The binder covered a surface of the halobacterial output domain-containing protein from Salinarchaeum where a short helical stretch, its flanking loops and a β-strand came together. Aliphatic and aromatic side chains were interspersed there with acidic ones. The binder was a nanobody of 123 residues, numbered sequentially along the chain, as was the target. All structures and binding outcomes were computational predictions, and none was measured experimentally.

Target sequence: MGDNGATPASVRVVRSLADAQGMDPSELTFRLGDVIDTDALDAMAAHDGNGWELSFEVEDHEVRVVPGEPIVVDGTEYH

Starting nanobody sequence: QVQLQESGGGLVQAGGSLRLSCTASGRTVSDLAIGWFRQAPGKDREFVAAINWNVRLIDNAGSVKGRFTISRDNAKNTVYLQMNSLKPEDTAVYYCAATDRILSFDPEEYDYWGQGTQVTVSS

The two are predicted to dock like this:
Amino acid sequence: MGDNGATPASVRVVRSLADAQGMDPSELTFRLGDVIDTDALDAMAAHDGNGWELSFEVEDHEVRVVPGEPIVVDGTEYH
Amino acid sequence: QVQLQESGGGLVQAGGSLRLSCTASGRTVSDLAIGWFRQAPGKDREFVAAINWNVRLIDNAGSVKGRFTISRDNAKNTVYLQMNSLKPEDTAVYYCAATDRILSFDPEEYDYWGQGTQVTVSS
């Protein structure tokens, strides 16, 4: 259990991508805001209507976001 | 000015598959958010899926879970909705819609609409 409801989806995505690459988030060379509207992502992920699935690719990684579930990068869950 | 043309609808038996196409003219689909909506008789339009240059969003709620996917072919300026394992409750007119704003669930946020293509799923 965590406080994932308080942590924006965009922040969780960046952390997950860094973890998938064995990096600290400050070492990432891409900026998530250059490839996706992070305000829209956070708003959609916070929506009460369960069952949405959002996916995108960044730097050859596939990211999948389902509200209320862990972020998935290249098929691996990140908590 | 954007014009949208849907195709690929028709009659299919339950369990079957259809691929709907939404071909745009006037603008490149990768510069737009393109959404699919459907409207069954006597009901309001409901969101099905949307795509922009990088992001795909699918309504996976309820009985739709895992059955639909959305994709884009930039060379053909076309967005596709792949519908698998079709059920009679999927019977509806399917519309594609476009906006140059943020990708949205709300049909009122879309400025351009196709004329729709009928999908009928028989039991």
């Amino acid at each position: 259990m965590g406080d994932n409801g308080a942590t924006p989806a965009s922040v969780r995505v960046v952390r997950s991508l860094a973890d998938a690459q064995g990096m600290d988030p400050s070492e990432l060379t891409f900026r998530l805001g250059d490839v996706i509207d992070t305000d829209a992502l956070d708003a959609m992920a916070a929506h009460d209507g369960n069952g949405w699935e959002l996916s995108f690719e960044v730097e050859d990684h596939e990211v999948r976001v389902v509200p209320g579930e862990p972020i998935v990068v290249d098929g691996t869950e990140y908590h | 000015q954007v014009q949208l043309q849907e195709s690929g609808g028709g009659l299919v038996q339950a369990g079957g598959s259809l691929r709907l196409s939404c071909t745009a003219s006037g603008r490149t689909v990768s510069d737009l958010a393109i959404g699919w909506f459907r409207q069954a008789p006597g009901k309001d339009r409901e969101f099905v899926a949307a795509i922009n240059w990088n992001v795909r969003l699918i309504d996976n709620a309820g009985s739709v879970k895992g059955r639909f996917t959305i994709s884009r072919d930039n060379a053909k300026n076309t967005v596709y909705l792949q519908m698998n394992s079709l059920k009679p409750e999927d019977t509806a007119v399917y519309y594609c819609a476009a906006t140059d704003r943020i990708l949205s669930f709300d049909p009122e946020e879309y400025d351009y609409w196709g004329q729709g293509t009928q999908v009928t799923v028989s039991s």

In the starting model, binder Arg56 and Ile58 in CDR2 and framework Asn60 paired their backbones with target Ser55, Glu53 and Gly51. CDR2 residues Trp53, Val55 and Leu57 rested against target Val35, Ile36 and the Met44/Leu54 pair, respectively. From CDR3, Ile102 reached target Asp37, and Phe105 met Met44 and His47. Each variant was built on and compared with the reference, the best design up to that point, and its replacements were carried forward only if it improved on it.

The variant L57N+L103W+F105Y was inferior to the starting design by the score. Binder Leu57 and Phe105 had both leaned on target Met44, which Leu103 in CDR3 only grazed. With two of these positions more polar and the third much bulkier, the model could not place the nanobody reliably. Disruption of nonpolar packing was plausible, but no single replacement could be blamed.

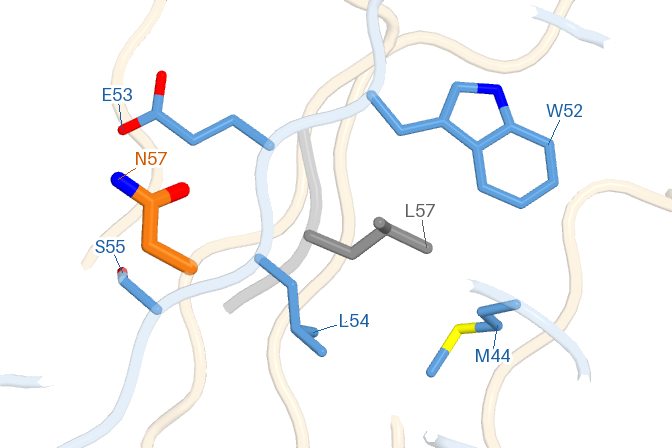
L57N near target Met44, Trp52 and Leu54, with the variant laid onto the earlier pose; in the close-ups, the old side chain is gray, the new one orange and the target blue. In every panel, a dashed line is a polar contact in that particular model; only those that persist from model to model count as bonds in the text.

R56Y was predicted to be deleterious. Binder Arg56 had joined target Ser55 through both backbone pairing and a further hydrogen bond, whereas the tyrosine variant had no dependable binding geometry. A rigid aromatic ring may have fitted poorly over this part of the strand.

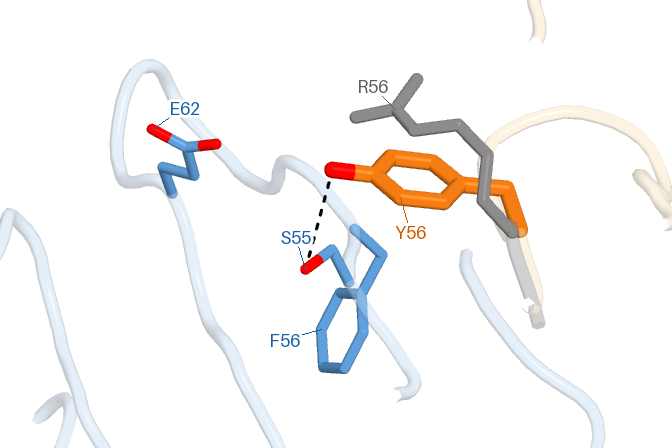
R56Y beside target Ser55, Phe56 and Glu62.

D59E, in CDR2, left the score essentially unchanged. Binder Asp59 had only brushed target Gly51 and Trp52, and the glutamate just reached Trp52. Lengthening the side chain preserved its charge and created no substantial contact, so the starting design remained the reference.

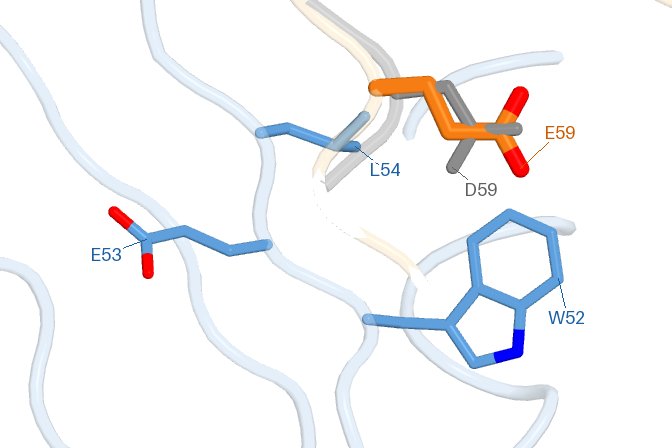
D59E near target Trp52, Glu53 and Leu54, with the old binder laid onto the new pose.

I58F was computed to be neutral. Phenylalanine retained the backbone hydrogen bond to target Glu53, as expected for an interaction that did not involve the side chain. Binder Asn54 and Asn60 lost their hydrogen bonds to target Glu57 and Glu53, respectively, without an evident net cost.

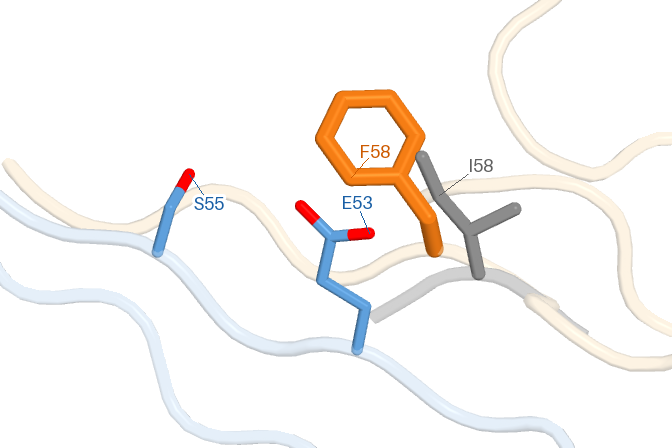
I58F alongside target Glu53 and Ser55.

With N54S, the nanobody was far more likely to bind, by the model, and this variant became the reference. Binder Asn54 in CDR2 had hydrogen-bonded to the backbone of target Glu57. Serine instead lay against target Ile36 and bonded to the backbone of Asp37, while binder Trp53 gained contact with Asp37 as well. The small hydroxyl-bearing side chain apparently let CDR2 settle against the target loop preceding the helix.

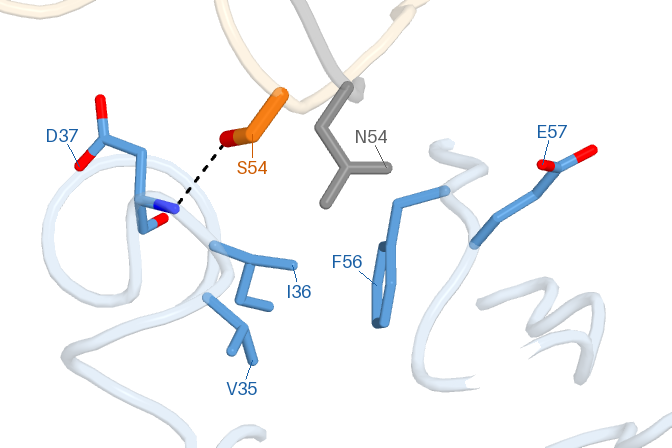
N54S among target Val35, Ile36, Asp37 and Glu57.

D59N was predicted to be beneficial and was retained. Like the aspartate, binder Asn59 made only marginal contact with target Gly51 and Trp52, and binder Asn60 lost its hydrogen bond to target Glu53, so the contacts did not explain the gain. Removing a negative charge near an acidic surface may have helped, which would also fit the lack of benefit from glutamate.

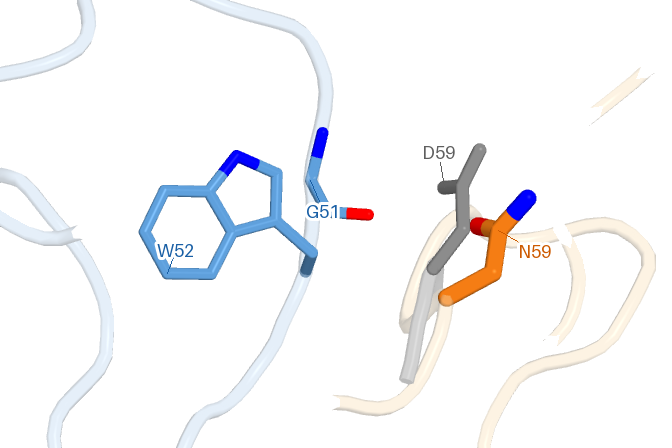
D59N next to target Gly51 and Trp52.

V55L was superior by the score and gave the next reference. Binder Val55 had by then been resting on target Leu54 and Phe56. Leucine kept both partners and extended to Ile36, Asp37, Ala40 and Leu41. Its additional carbon seemed to fill a largely hydrophobic recess between strand and helix more completely.

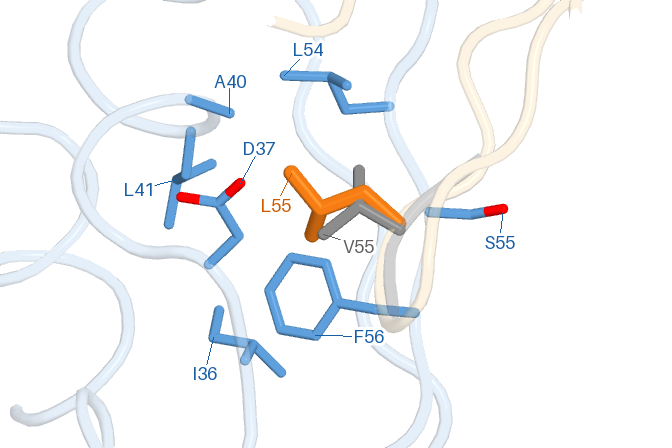
V55L surrounded by target Ile36, Asp37, Ala40, Leu41, Leu54 and Phe56.

L57G was computed to be strongly unfavorable. In the reference, binder Leu57 covered target Trp52 and Leu54; with glycine, no well-defined complex emerged. The replacement removed the nonpolar side chain and probably also loosened the segment of backbone that paired with the target strand.

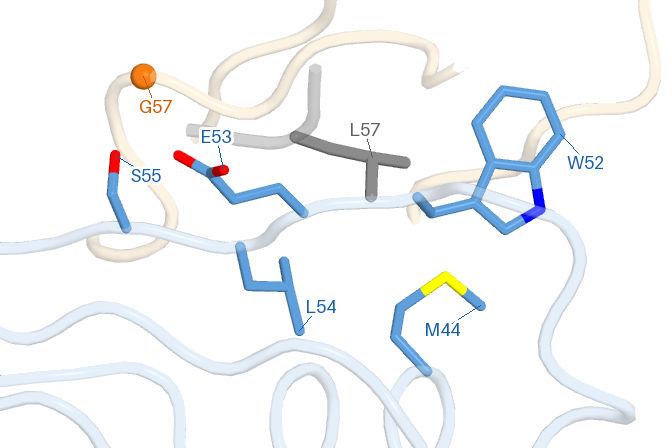
L57G near target Met44, Trp52 and Leu54, with the variant laid onto the earlier pose.

F105T made little difference to the predicted binding and was not adopted. The ring of binder Phe105 had contacted target Met44, His47 and Trp52, while threonine scarcely reached Met44. That so much packing could be given up suggested that this CDR3 position contributed less than its contacts implied.

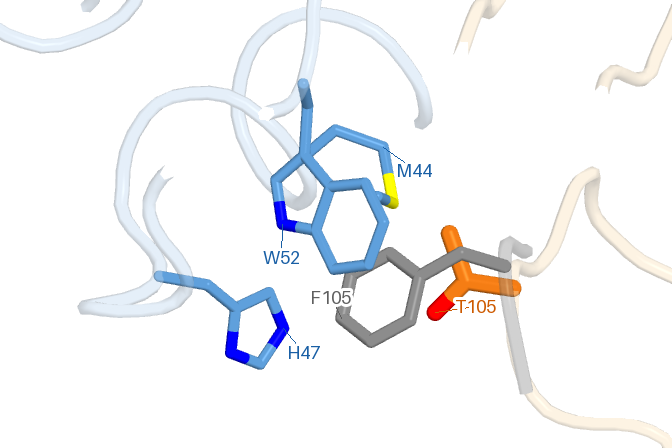
F105T opposite target Met44, His47 and Trp52.

The combination N52I+L55V+N59D was markedly inferior by the score. Binder Asn52 in CDR2 had hydrogen-bonded to target Asp37, which isoleucine could not do with its side chain; it merely grazed Val35. Binder Val55 reached only target Val35 and Phe56, and Asp59 had only slight contact with Gly51 and Trp52. The nanobody shifted, with its Trp53 and Ser54 leaving target Ile36 and Ser54 turning to the Glu57 backbone. Two favorable replacements had been reversed at once, so the share due to N52I could not be separated.

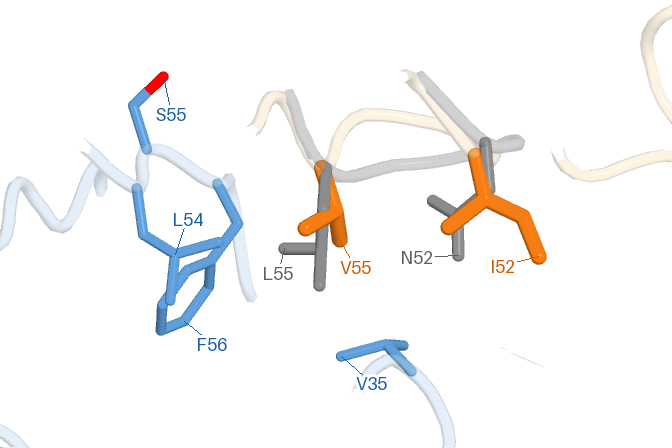
L55V and N52I near target Val35, Leu54 and Phe56, with the old binder laid onto the new pose.

R56V+I58T+I102L was more likely to bind, by the model, and all three replacements entered the reference. Binder Val56 and Thr58 preserved the backbone pairing with target Ser55 and Glu53, although the arginine's additional hydrogen bond to Ser55 and its salt bridge to Glu62 disappeared, as did a backbone bond from binder Ala61 to target Gly51. In CDR3, Leu102 touched target Asp39 as well as Ala40, the partner of Ile102. The strand preference of β-branched valine and threonine, or the wider reach of leucine, could have contributed, but none was tested alone.

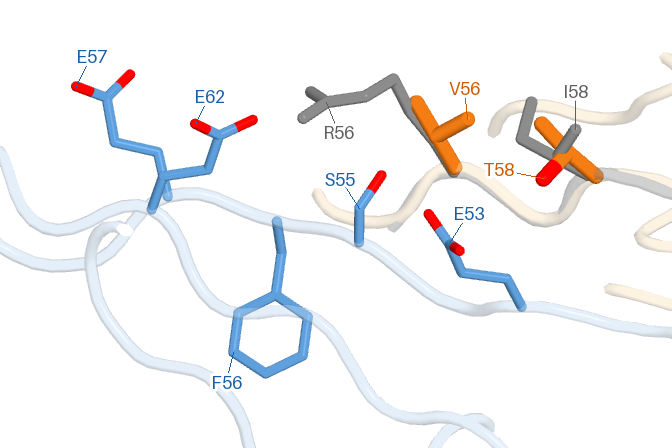
R56V and I58T along target Glu53, Ser55, Glu57 and Glu62.

For W53H+V56Q+F105Y, the predicted effect was strongly deleterious. Binder Trp53 had spanned target Val35, Ile36 and Asp37, but the smaller histidine reached only Asp37. Binder Gln56 kept the backbone pairing and added a hydrogen bond to target Ser55, while Tyr105 held Met44 and Trp52 but lost His47. Reduced hydrophobic cover of the Val35–Ile36 segment was a reasonable explanation, though the three effects were confounded.

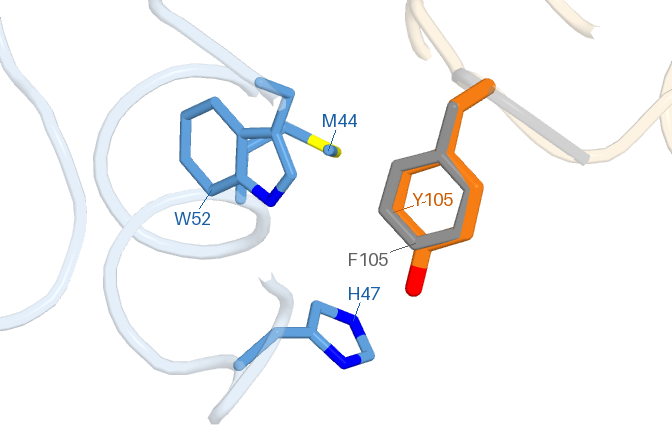
F105Y facing target Met44, His47 and Trp52.

S54H made the nanobody much less likely to bind, by the model. Histidine contacted target Val35 and Ile36, but hydrogen-bonded to the backbone of Val35 in place of Asp37. Binder Asn52 also lost its bond to target Asp37, and Leu55 its contact with Leu41. The ring appeared too large to sit here without displacing its neighbors.

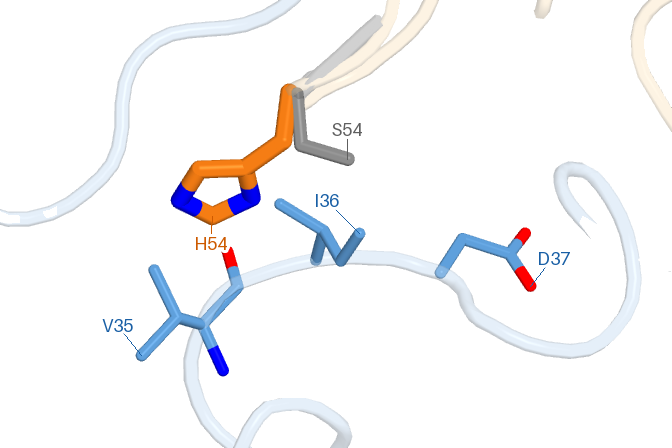
S54H against target Val35, Ile36 and Asp37.

S54Q was computed to be highly unfavorable. Glutamine retained the serine's contacts with target Ile36 and the Asp37 backbone and added a bond to the Val35 backbone. However, binder Asn52 lost target Asp37, and Trp53 withdrew from Val35 and Ile36. Together with asparagine and histidine, this suggested that small size mattered more here than extra hydrogen bonding.

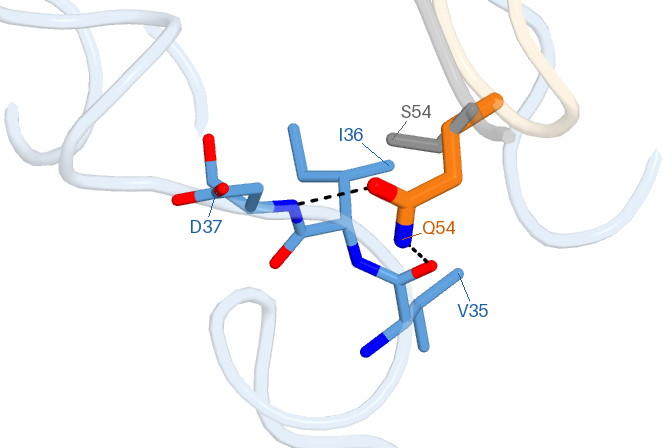
S54Q against target Val35, Ile36 and Asp37.

By the score, L57Y was far inferior. Tyrosine contacted target Met44, Trp52 and Leu54, as binder Leu57 had, and also reached Glu53. Binder Ala61 regained its backbone bond to target Gly51, but Phe105 lost Met44. The ring may have crowded the site, although the contacts alone hardly accounted for so large a decline.

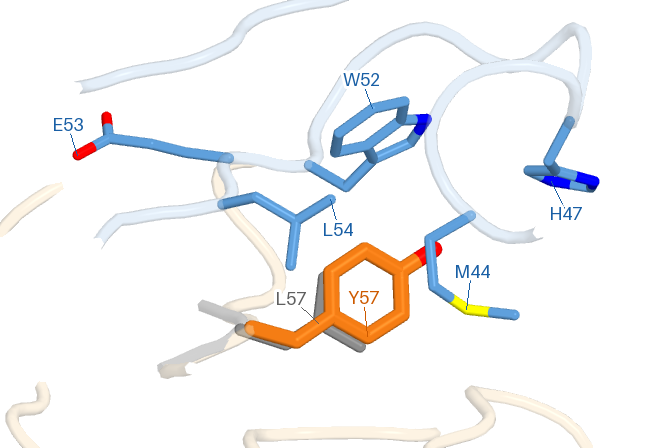
L57Y among target Met44, His47, Trp52, Glu53 and Leu54.

L57K carried a large predicted penalty. Lysine retained the leucine's three target partners and formed a salt bridge with Asp48, and binder Leu103 gained contact with target Met44. Yet binder Asn52 lost its bond to target Asp37, and Leu55 lost Asp37 and Leu54. A long, charged side chain seemed a poor substitute on this nonpolar patch, where neither smaller nor larger residues had matched leucine.

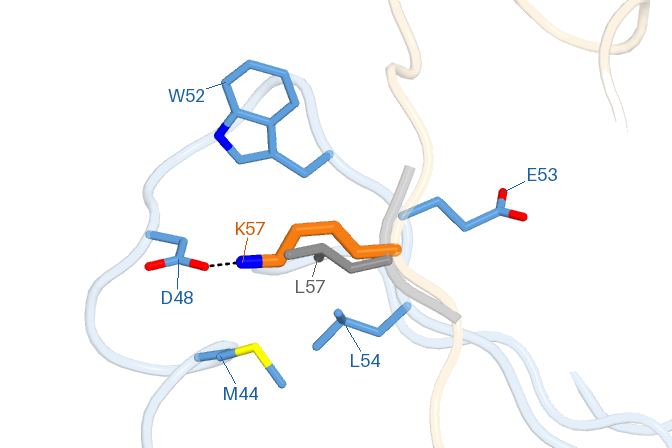
L57K near target Met44, Asp48, Trp52 and Leu54.

V56G was predicted to be severely deleterious. Binder Val56 had been held to target Ser55 through its backbone, and glycine has the same backbone groups, yet the variant could not be positioned with confidence. The likely inference was that glycine's flexibility undermined the extended conformation needed for strand pairing.

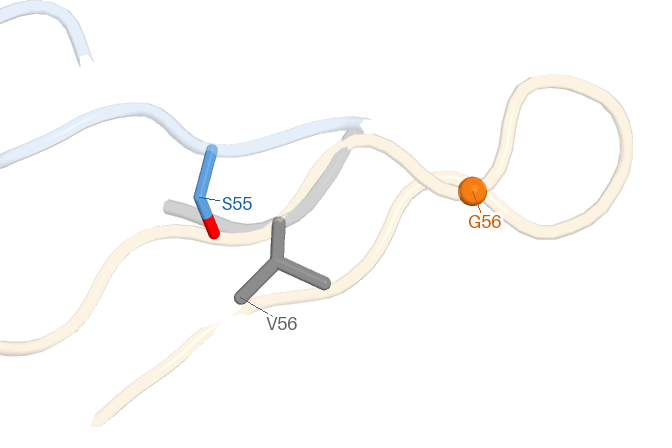
V56G beside target Ser55, with the variant laid onto the earlier pose.

L103I was computed to have no appreciable effect, and the reference stood. Binder Leu103 had lain at the fringe of target Ala40, Met44 and Leu54, and isoleucine stayed just as loosely against the first two. Binder Leu55 lost contact with target Leu41, but the exchange of isomers at this peripheral position was tolerated.

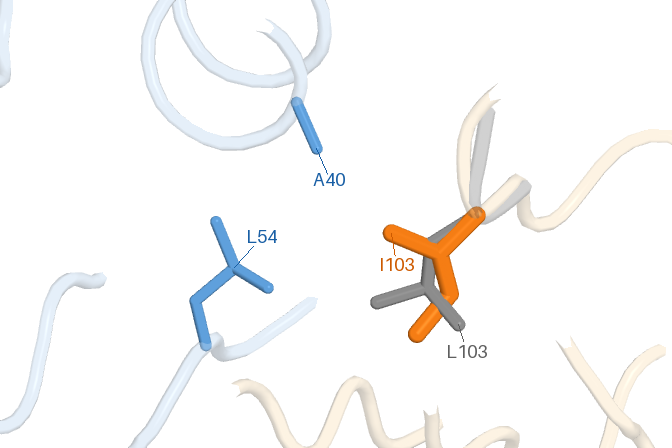
L103I near target Ala40 and Leu54.

N52D was less likely to bind, by the model. Binder Asn52 had hydrogen-bonded to target Asp37, whereas aspartate placed a second negative charge beside it. Because the two side chains are almost identical in size, the decline was most simply attributed to a hydrogen bond giving way to repulsion.

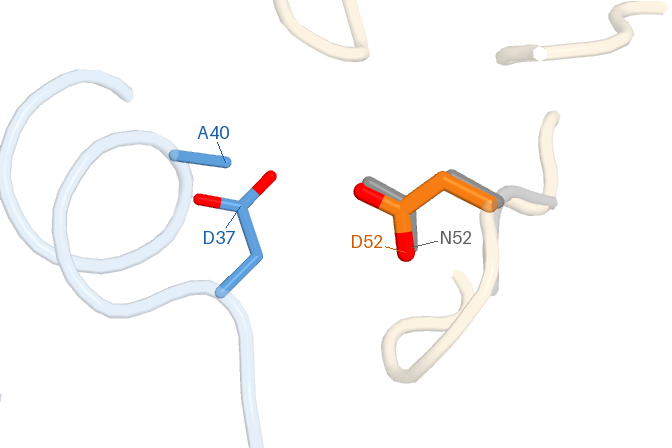
N52D close to target Asp37 and Ala40.

The best design overall was therefore N54S+V55L+R56V+I58T+D59N+I102L. It was far superior to the starting nanobody by the score, and its interface was modeled with confidence.

Final nanobody sequence: QVQLQESGGGLVQAGGSLRLSCTASGRTVSDLAIGWFRQAPGKDREFVAAINWSLVLTNNAGSVKGRFTISRDNAKNTVYLQMNSLKPEDTAVYYCAATDRLLSFDPEEYDYWGQGTQVTVSS

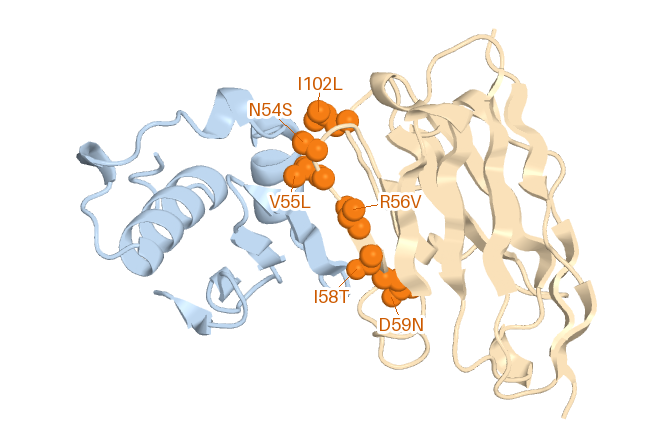
The whole final complex, with the target pale blue, the binder pale orange and the side chains that differ from the start as orange spheres.

Taken together, the predictions favored a binder that paired its backbone with target Gly51, Glu53 and Ser55 while filling the adjacent hydrophobic surface. CDR2 carried most of this interface. Leucine suited binder position 55, between the target helix and Leu54 and Phe56, and position 57, over Met44, Trp52 and Leu54. At the target's Val35–Asp37 segment, the preferred arrangement was a small serine at binder position 54, a neutral hydrogen-bonding asparagine at 52 and, on less direct evidence, a broad tryptophan at 53. Valine and threonine served at the strand-pairing positions 56 and 58, and uncharged asparagine was preferred at 59. CDR3 appeared more permissive, accepting isoleucine at 103 and threonine at 105, while Leu102 lay against target Asp39 and Ala40.

The models argued against glycine at binder positions 56 and 57, tyrosine at either, lysine at 57, side chains larger than serine at 54, and negative charge at 52 or 59. An added hydrogen bond or salt bridge brought no predicted benefit when it came at the expense of the close fit of neighboring CDR2 residues.